# Mutating a nanobody against a STAS-like protein

The target is a STAS-like domain-containing protein from Rhodobacterales: MVIFVNGVVPSCDTAQQGYAVFKVLSNALSHSDKPIRVDFAHIPNVTSSFVNTAFIPLLDALPFDEIKRRVVVVGANRQIANMLRTRMSAHSQRKAVAA

The starting nanobody, numbered sequentially along its chain: QVQLQESGGGLVMTGGSLRLSCAVSGRGTDDLVVAWFRQAPGKEREFVSGMNLRVGSTYSADSVKDRFTISRDKTKNTVYLQMNSLKPEDTAVYYCAAIGTLFNLEVVNPNQLDYWGQGTQVTVSS

The two are predicted to dock like this:
């Protein structure tokens, strides 16, 4: 299954837009064990507010290795890839320090 | 942090096969996406094949997906590109490149990669 981000939201600027993507992604994950492709074609950038509501809640709901296997990010430019990397790394590091 | 070293390039006849190796060393190597790129004379670097080392998923350019296979030997920490049915148009310098990531990201643009090897020449003769 492919989720076209630009088909769900017109931009990736706000937490509300992130939550809209999260709802579509969560629903797709509930209905299939097959990988879900999240396609950022035509999205020039994302904010931390967007990432924090679109992807970070999955880290609390599912094992991280399961998310890596089941969610594939495609079409992401350098800014998007870096924002995803830094936000998810920061979240993972906070959990490791708390332990 | 991450160091990449290619080997296995050389001269091969049309229709032949060659296996490239990319030795990966440093910290956090299981959290890498490793991708092969190639650059023919006078052309830009283009994506060939990539792999997420943590989960083992692979992806390849349409022009090579039926002929090239990317794989990993975790015990040797080495990523391979098996190239079969080689054609003169496959002649290029082949580079392995990598970026660290905590999620499954397909990387196909050279400017997305943080670490690069020095390259290995592959020449396919008629």
């Amino acid at each position: 299954m492919v989720i076209f981000v630009n088909g769900v939201v017109p931009s990736c600027d706000t937490a509300q837009q992130g939550y809209a993507v999260f709802k579509v992604l969560s629903n797709a994950l509930s209905h299939s064990d097959k990988p879900i492709r999240v396609d950022f074609a035509h999205i020039p950038n994302v904010t931390s507010s967007f990432v924090n509501t679109a992807f970070i809640p999955l880290l609390d709901a599912l094992p991280f290795d399961e998310i890596k296997r089941r969610v594939v990010v495609v079409g992401a430019n350098r800014q998007i890839a870096n924002m995803l990397r830094t936000r998810m790394s920061a979240h993972s590091q906070r959990k490791a320090v708390a332990a | 942090q991450v160091q990449l070293q290619e080997s296995g390039g050389g001269l091969v006849m049309t229709g032949g096969s060659l296996r490239l190796s990319c030795a990966v060393s440093g910290r956090g190597t299981d959290d890498l996406v490793v991708a092969w790129f190639r650059q023919a004379p006078g052309k830009e670097r283009e994506f060939v094949s990539g792999m997420n080392l943590r989960v083992g998923s692979t992806y390849s350019a349409d022009s090579v997906k039926d002929r090239f296979t990317i794989s990993r030997d975790k015990t040797k920490n080495t990523v391979y590109l098996q190239m079969n049915s080689l054609k003169p148009e496959d002649t290029a310098v082949y580079y392995c490149a990598a970026i660290g990531t905590l999620f499954n990201l397909e990387v196909v643009n050279p400017n997305q990669l943080d670490y690069w090897g020095q390259g290995t020449q592959v020449t396919v003769s008629s």

Every structure here, and every gain, loss or tie, is computed rather than measured.

## Asn111 to Tyr

In the nanobody's CDR3 loop, the backbone of Asn111 hydrogen-bonds to target Arg78. With Tyr here, does predicted binding drop?

Yes, it drops. No reliable bound structure emerges, though the ring may be too bulky. The starting design remains the reference, the best so far.

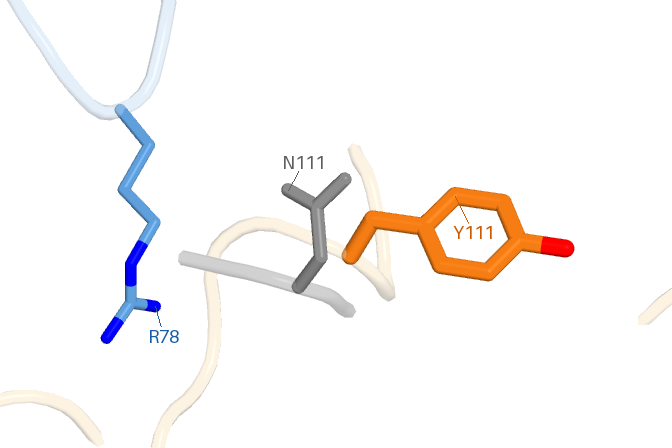
Asn111 to Tyr near target Arg78, with the old side chain gray, the new one orange and the target blue. These views use one predicted model apiece and draw its polar contacts as dashes; a bond that most other predictions lack is treated as absent in the text.

## Glu106 to Tyr

Glu106 in CDR3 forms a salt bridge with target Arg37, rests against Val72 and Val74, and hydrogen-bonds backbone to backbone with Val73. Would Tyr be an upgrade?

No, a predicted downgrade, so Glu stays. The binding geometry becomes uncertain, plausibly because neutral Tyr cannot replace the salt bridge.

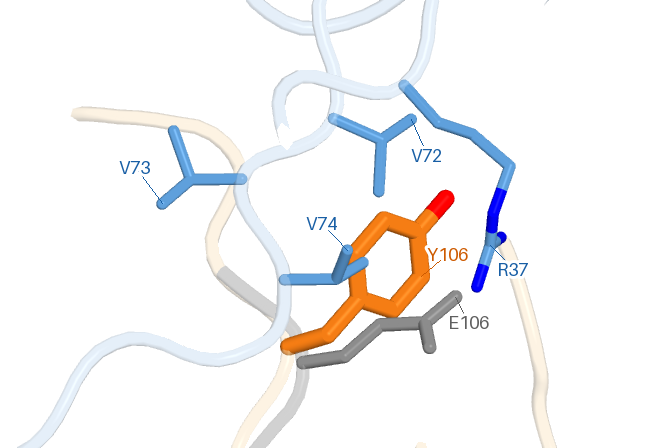
Glu106 to Tyr, overlaid on the earlier pose, with target Arg37 and Val72 through Val74.

## Asp114 to Met

Asp114 in CDR3 forms salt bridges with target Arg78 and Arg85. Is a Met design expected to keep, gain or lose binding?

It is predicted to lose binding, and Asp stays. The complex is poorly defined, but leaving the arginines without their acidic partner probably hurts.

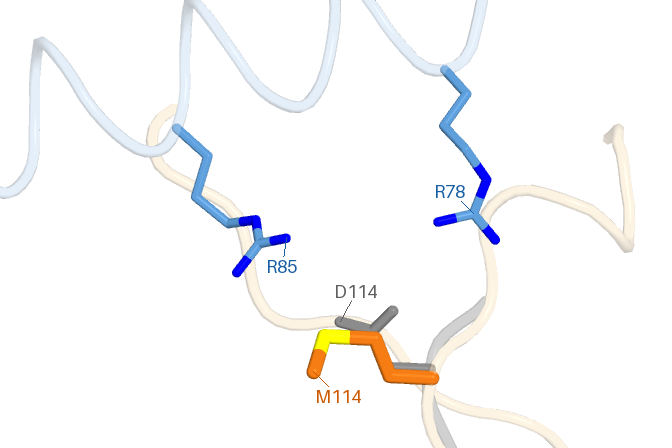
Asp114 to Met, overlaid on the earlier pose, with target Arg78 and Arg85.

## Phe103 to Leu

Phe103 in CDR3 lies against Val73 on a target strand and Leu84, Arg85 and Met88 on a helix. Is Leu better, worse or a tie?

Better, in the prediction, and Leu103 joins the reference. It touches only Leu84 and Met88, so a smaller hydrophobic side chain may fit this patch more comfortably despite making fewer contacts.

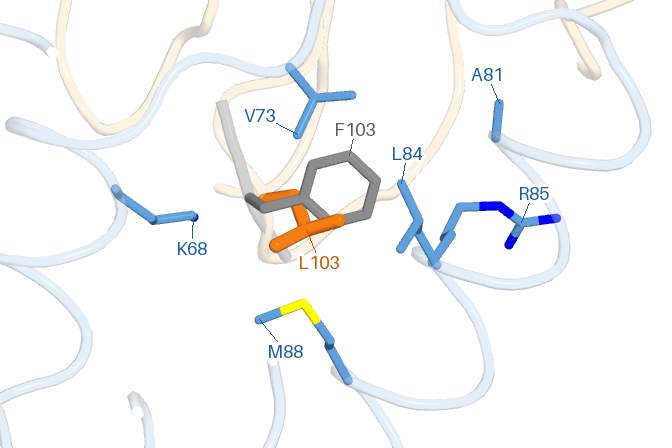
Phe103 to Leu among target Val73, Leu84, Arg85 and Met88.

## Thr101 to Val

Thr101 in CDR3 leans on target Arg85. Would we expect Val to bind less well than the reference?

No, comparable binding is expected, and Thr stays. Val, similar in shape, just grazes target Lys68 and Arg85, while binder Leu103 loses contact with target Leu84.

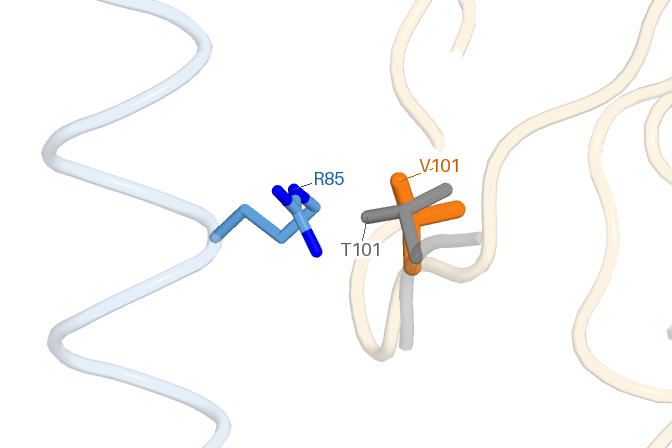
Thr101 to Val beside target Arg85.

## Asn104 to Tyr

Asn104 in CDR3 hydrogen-bonds to the backbone of target Lys68, nestles against Lys68 and Val72, and pairs backbones with Val73. What would happen with Tyr?

Predicted binding weakens sharply, with no dependable pose, so Asn stays. A large ring probably cannot reproduce the short amide's hydrogen bond.

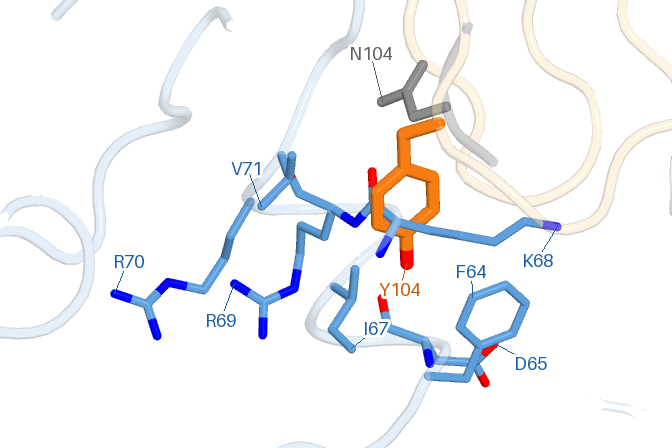
Asn104 to Tyr, overlaid on the earlier pose, near target Phe64, Lys68 and Val71.

## Asp31 to Tyr

Asp31 in CDR1 makes a salt bridge with target Lys68. Does predicted binding fall with Tyr?

Yes, steeply, and Asp stays. Lost charge or added bulk could be responsible; without a trustworthy structure, the two cannot be separated.

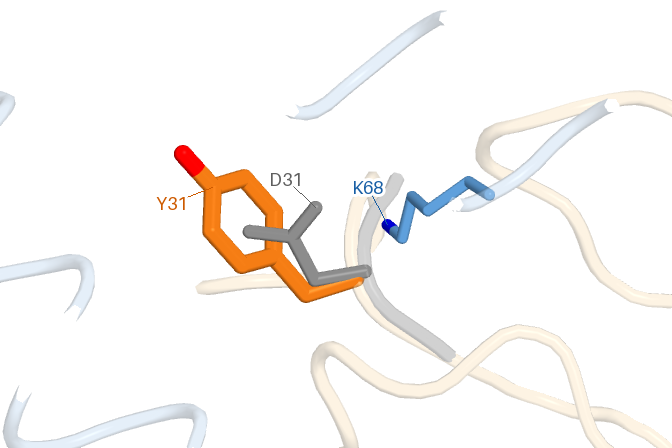
Asp31 to Tyr, overlaid on the earlier pose, with target Lys68.

## Leu102 to Arg

Leu102 in CDR3 touches target Phe64 and Ser89. Would swapping in Arg be an upgrade?

No, a large predicted downgrade, and Leu stays. The nanobody has no clear placement, perhaps because Arg brings positive charge to a partly hydrophobic spot near target Lys68.

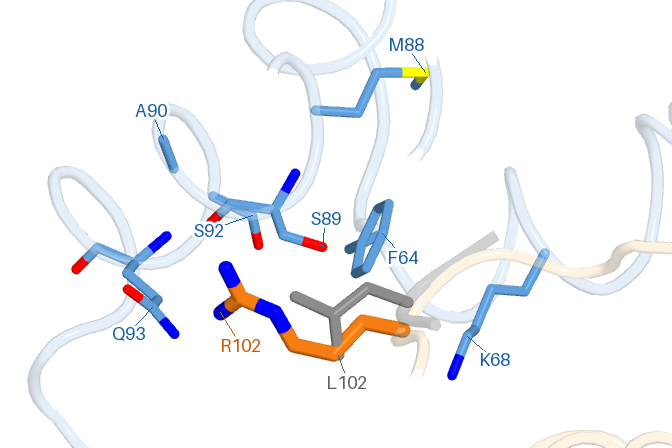
Leu102 to Arg, overlaid on the earlier pose, near target Phe64, Lys68, Met88 and Ser89.

## Val55 to Asp

Val55 in CDR2 sits against target Lys68. Is Asp predicted to keep, gain or lose binding?

It is expected to lose binding, so Val stays. The pose is uncertain, but lysine has a long hydrocarbon stem, which may suit Val better than an acid.

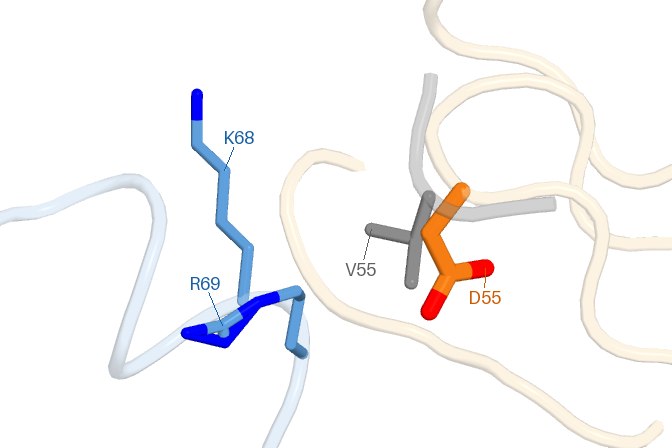
Val55 to Asp near target Lys68 and Arg69.

## Leu102 to Trp

Trp now replaces the Leu that contacts target Phe64 and Ser89. Better, worse or a tie?

Much worse, by prediction, and the reference stands. No convincing complex forms in the model, suggesting that a hydrophobic side chain here must also be the right size.

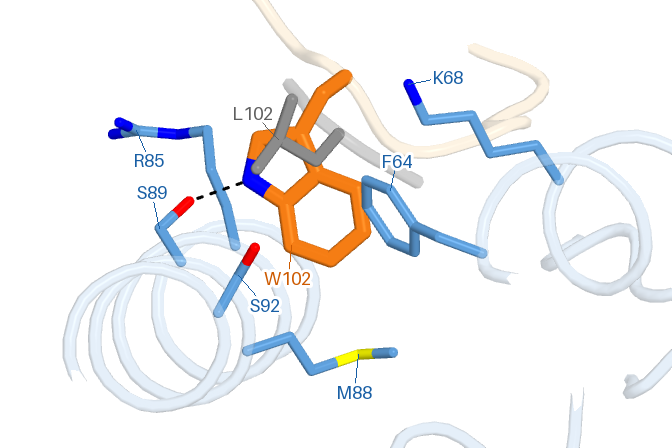
Leu102 to Trp among target Phe64, Arg85, Met88 and Ser89.

## Asn104 to Trp

This mutation removes the Asn that hydrogen-bonds to the target backbone at Lys68 and Val73. Is the Trp design expected to bind less well than the reference?

Yes, its predicted binding is far weaker, and Asn stays. The arrangement is unresolved; as with Tyr, bulk probably disrupts a close polar fit.

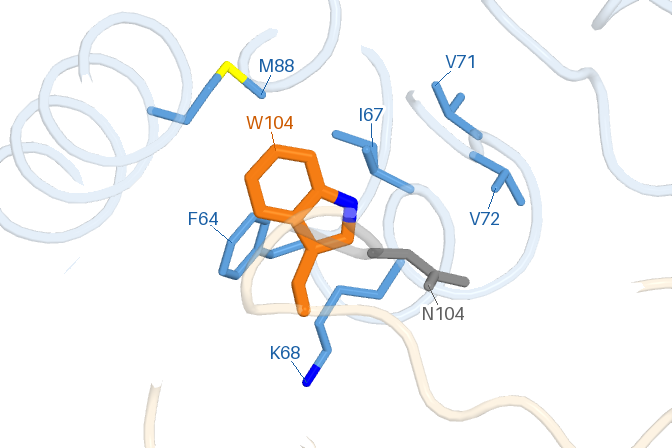
Asn104 to Trp near target Lys68, Val71 and Val72.

## Gly100 to Pro

Gly100 in CDR3 only brushes target Arg85. What would Pro do to binding?

It is predicted to improve, and Pro100 enters the reference. Both Pro100 and binder Leu102 now press against Arg85. The binder gives up Asp31's salt bridge to Lys68, Ile99's contact with Arg85 and Asn111's hydrogen bond to Arg78. Proline's added surface and stiffer backbone may outweigh those losses.

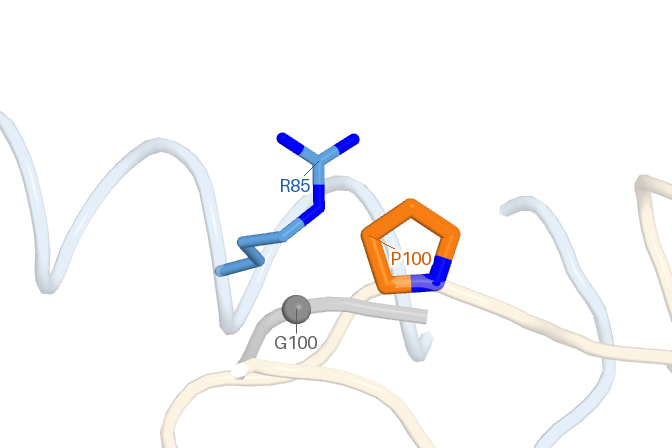
Gly100 to Pro beside target Arg85.

## Leu102 to Phe

Leu102 now contacts target Arg85, Met88 and Ser89. Does computed binding drop with Phe?

Yes, sharply, so Leu stays. Phe keeps those partners and adds target Phe64 and Ser92. Binder Pro100 trades packing against Arg85 for a backbone hydrogen bond, Asn111 regains its bond to Arg78, and Gln112 meets target Asn77. These added contacts don't explain the loss, though the ring may strain the loop's fit.

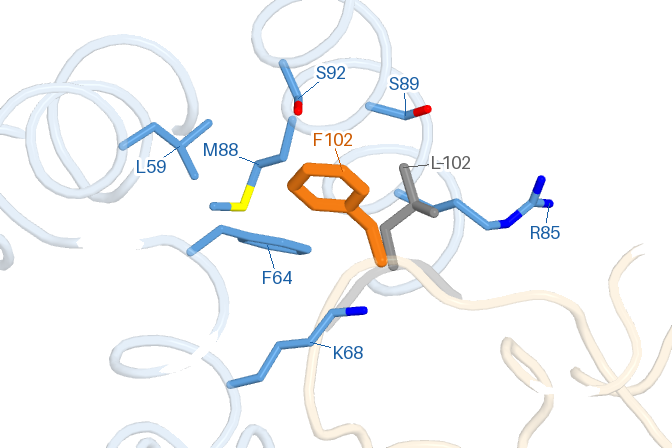
Leu102 to Phe among target Phe64, Arg85, Met88, Ser89 and Ser92.

## Thr101 to Val, next to Pro100

In the current reference, Thr101 scarcely reaches target Arg85. Would Val be an upgrade here?

No, a large predicted downgrade, and Thr stays. Val settles against Arg85, as does binder Ile99, while Pro100 and Leu102 stop packing there. Pro100 gains a backbone hydrogen bond to Arg85 and Asp31 recovers its salt bridge, but Asp114 loses its bridge to target Arg78. A previously neutral mutation seems to upset the proline-containing loop.

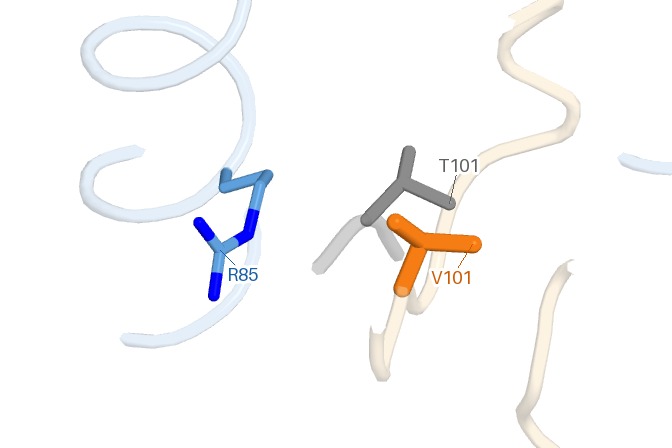
Thr101 to Val with target Arg85.

## Pro100 to Lys

Pro100 rests on target Arg85. Is Lys expected to keep, gain or lose binding?

It is predicted to lose a great deal, so Pro stays. No firm pose emerges; Lys may both loosen the loop and repel the arginine.

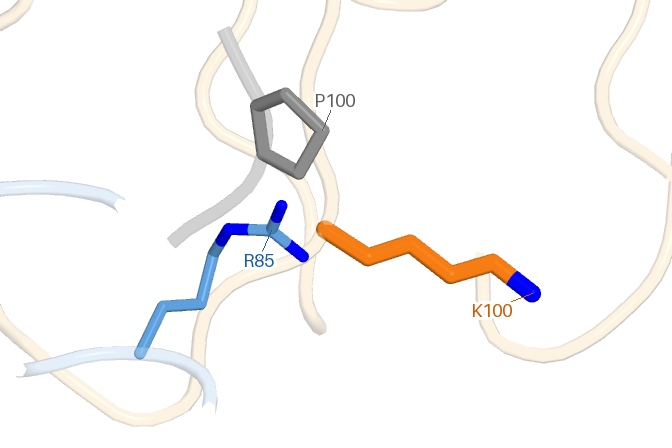
Pro100 to Lys beside target Arg85.

## Asn111 to Ser

Asn111 now makes only glancing contact with target Arg78. Is Ser better, worse or a tie?

Better, as modelled, and Ser111 is carried forward. It also just skims Arg78, so the contacts offer no explanation. Given the Tyr result, small size may help.

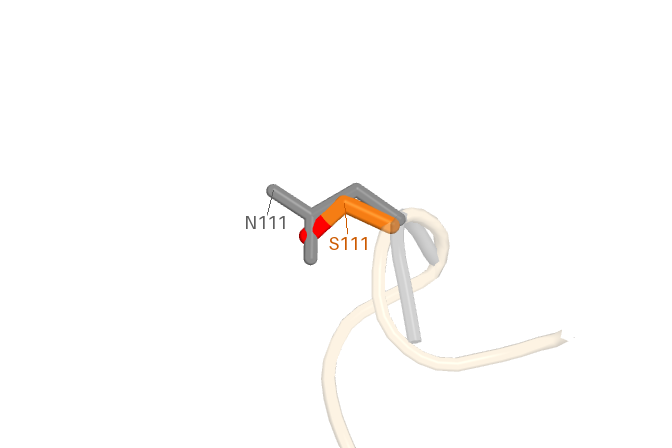
Asn111 to Ser, with no target residue close enough to draw.

## Arg54 to Ile

Arg54 in CDR2 holds its positive charge near target Lys68. Would an Ile design be expected to bind less well than the reference?

No, it is predicted to bind better, and Ile54 joins the reference. It lies against Lys68, probably replacing charge repulsion with nonpolar contact. Binder Glu106 meanwhile loses touch with target Val74.

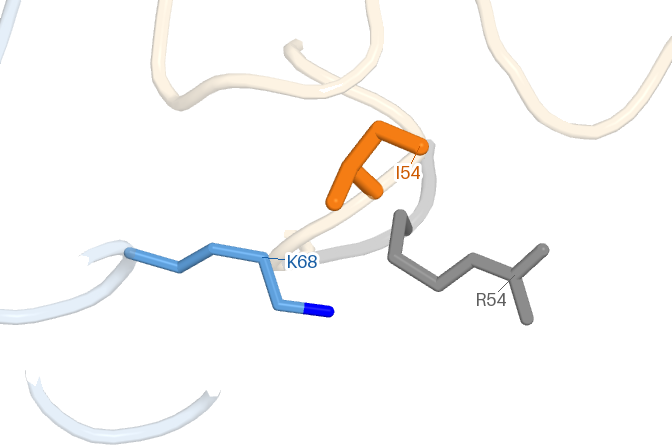
Arg54 to Ile beside target Lys68.

## Glu106 to Asp

Glu106 still forms its salt bridge to target Arg37, touches Val72 and pairs backbones with Val73. What would happen with Asp?

Binding is predicted to weaken greatly, and Glu stays. The pose is unreliable, but Asp, one carbon shorter, may not reach Arg37 while the backbones stay paired.

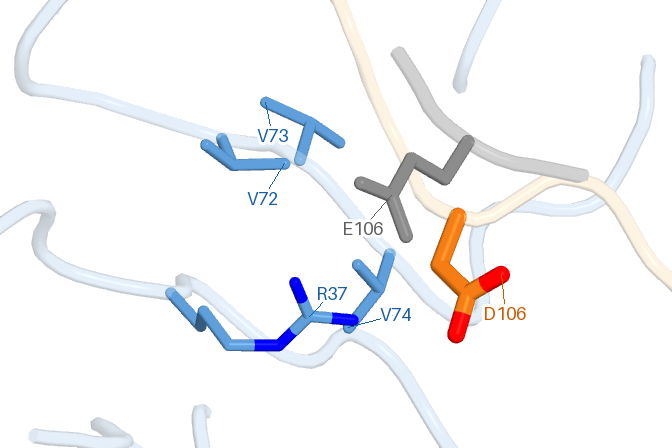
Glu106 to Asp, overlaid on the earlier pose, with target Arg37 and Val72 through Val74.

## Asp114 to Glu

Asp114 retains a salt bridge with target Arg78. Does predicted binding drop with Glu?

No, it holds steady, and the reference keeps Asp. Glu only grazes target Arg78 and Asn82, so nearby negative charge may matter more than that exact bridge.

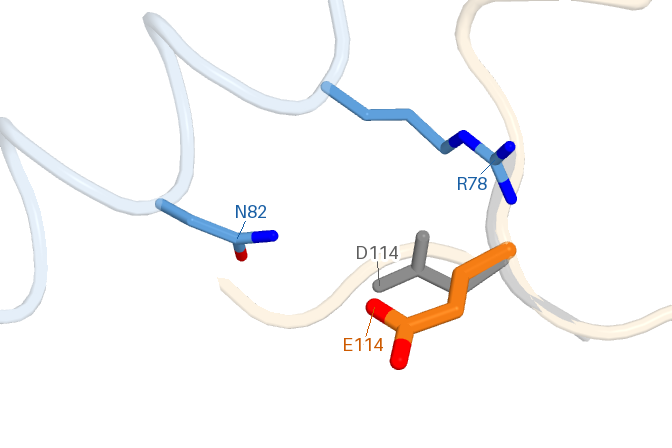
Asp114 to Glu near target Arg78 and Asn82.

## The final design

The best design combines Arg54 to Ile, Gly100 to Pro, Phe103 to Leu and Asn111 to Ser. It is predicted to bind far better than the start, with a confidently modelled interface.

Its sequence: QVQLQESGGGLVMTGGSLRLSCAVSGRGTDDLVVAWFRQAPGKEREFVSGMNLIVGSTYSADSVKDRFTISRDKTKNTVYLQMNSLKPEDTAVYYCAAIPTLLNLEVVNPSQLDYWGQGTQVTVSS

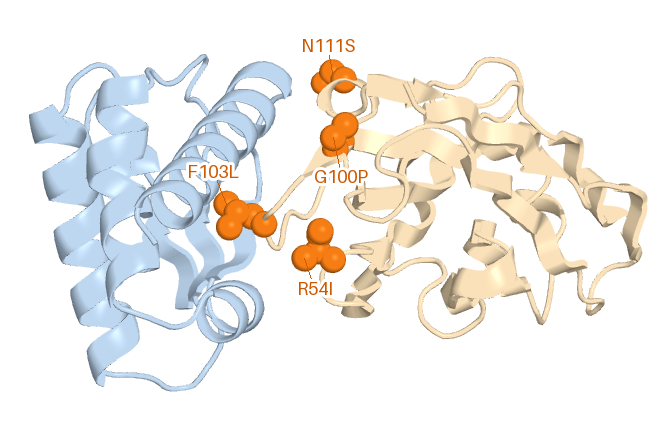
The final complex, with the target pale blue, the binder pale orange and the mutated side chains as orange spheres.

## What this target wants

The predictions favor an interface carried mainly by CDR3. Binder Asn104 and Glu106 pair backbones with target Val73, which Leu105 also touches. Their side chains appear to need precise reach: a small amide at 104 for the Lys68 backbone, and the longer acid at 106 for Arg37.

Against the target helix bearing Leu84, Arg85, Met88 and Ser89, the predictions favor Pro100, Leu102 and Leu103, with Thr retained at 101. Near target Lys68, they favor nonpolar residues at binder positions 54 and 55. Position 111 does best small, and 114 accepts either acid.

The changes to avoid are aromatic rings at binder positions 31, 102, 104, 106 and 111, positive charge at 54, 100 and 102, and Asp at 55. On this basic surface, a comfortable fit appears to count for more than extra contacts.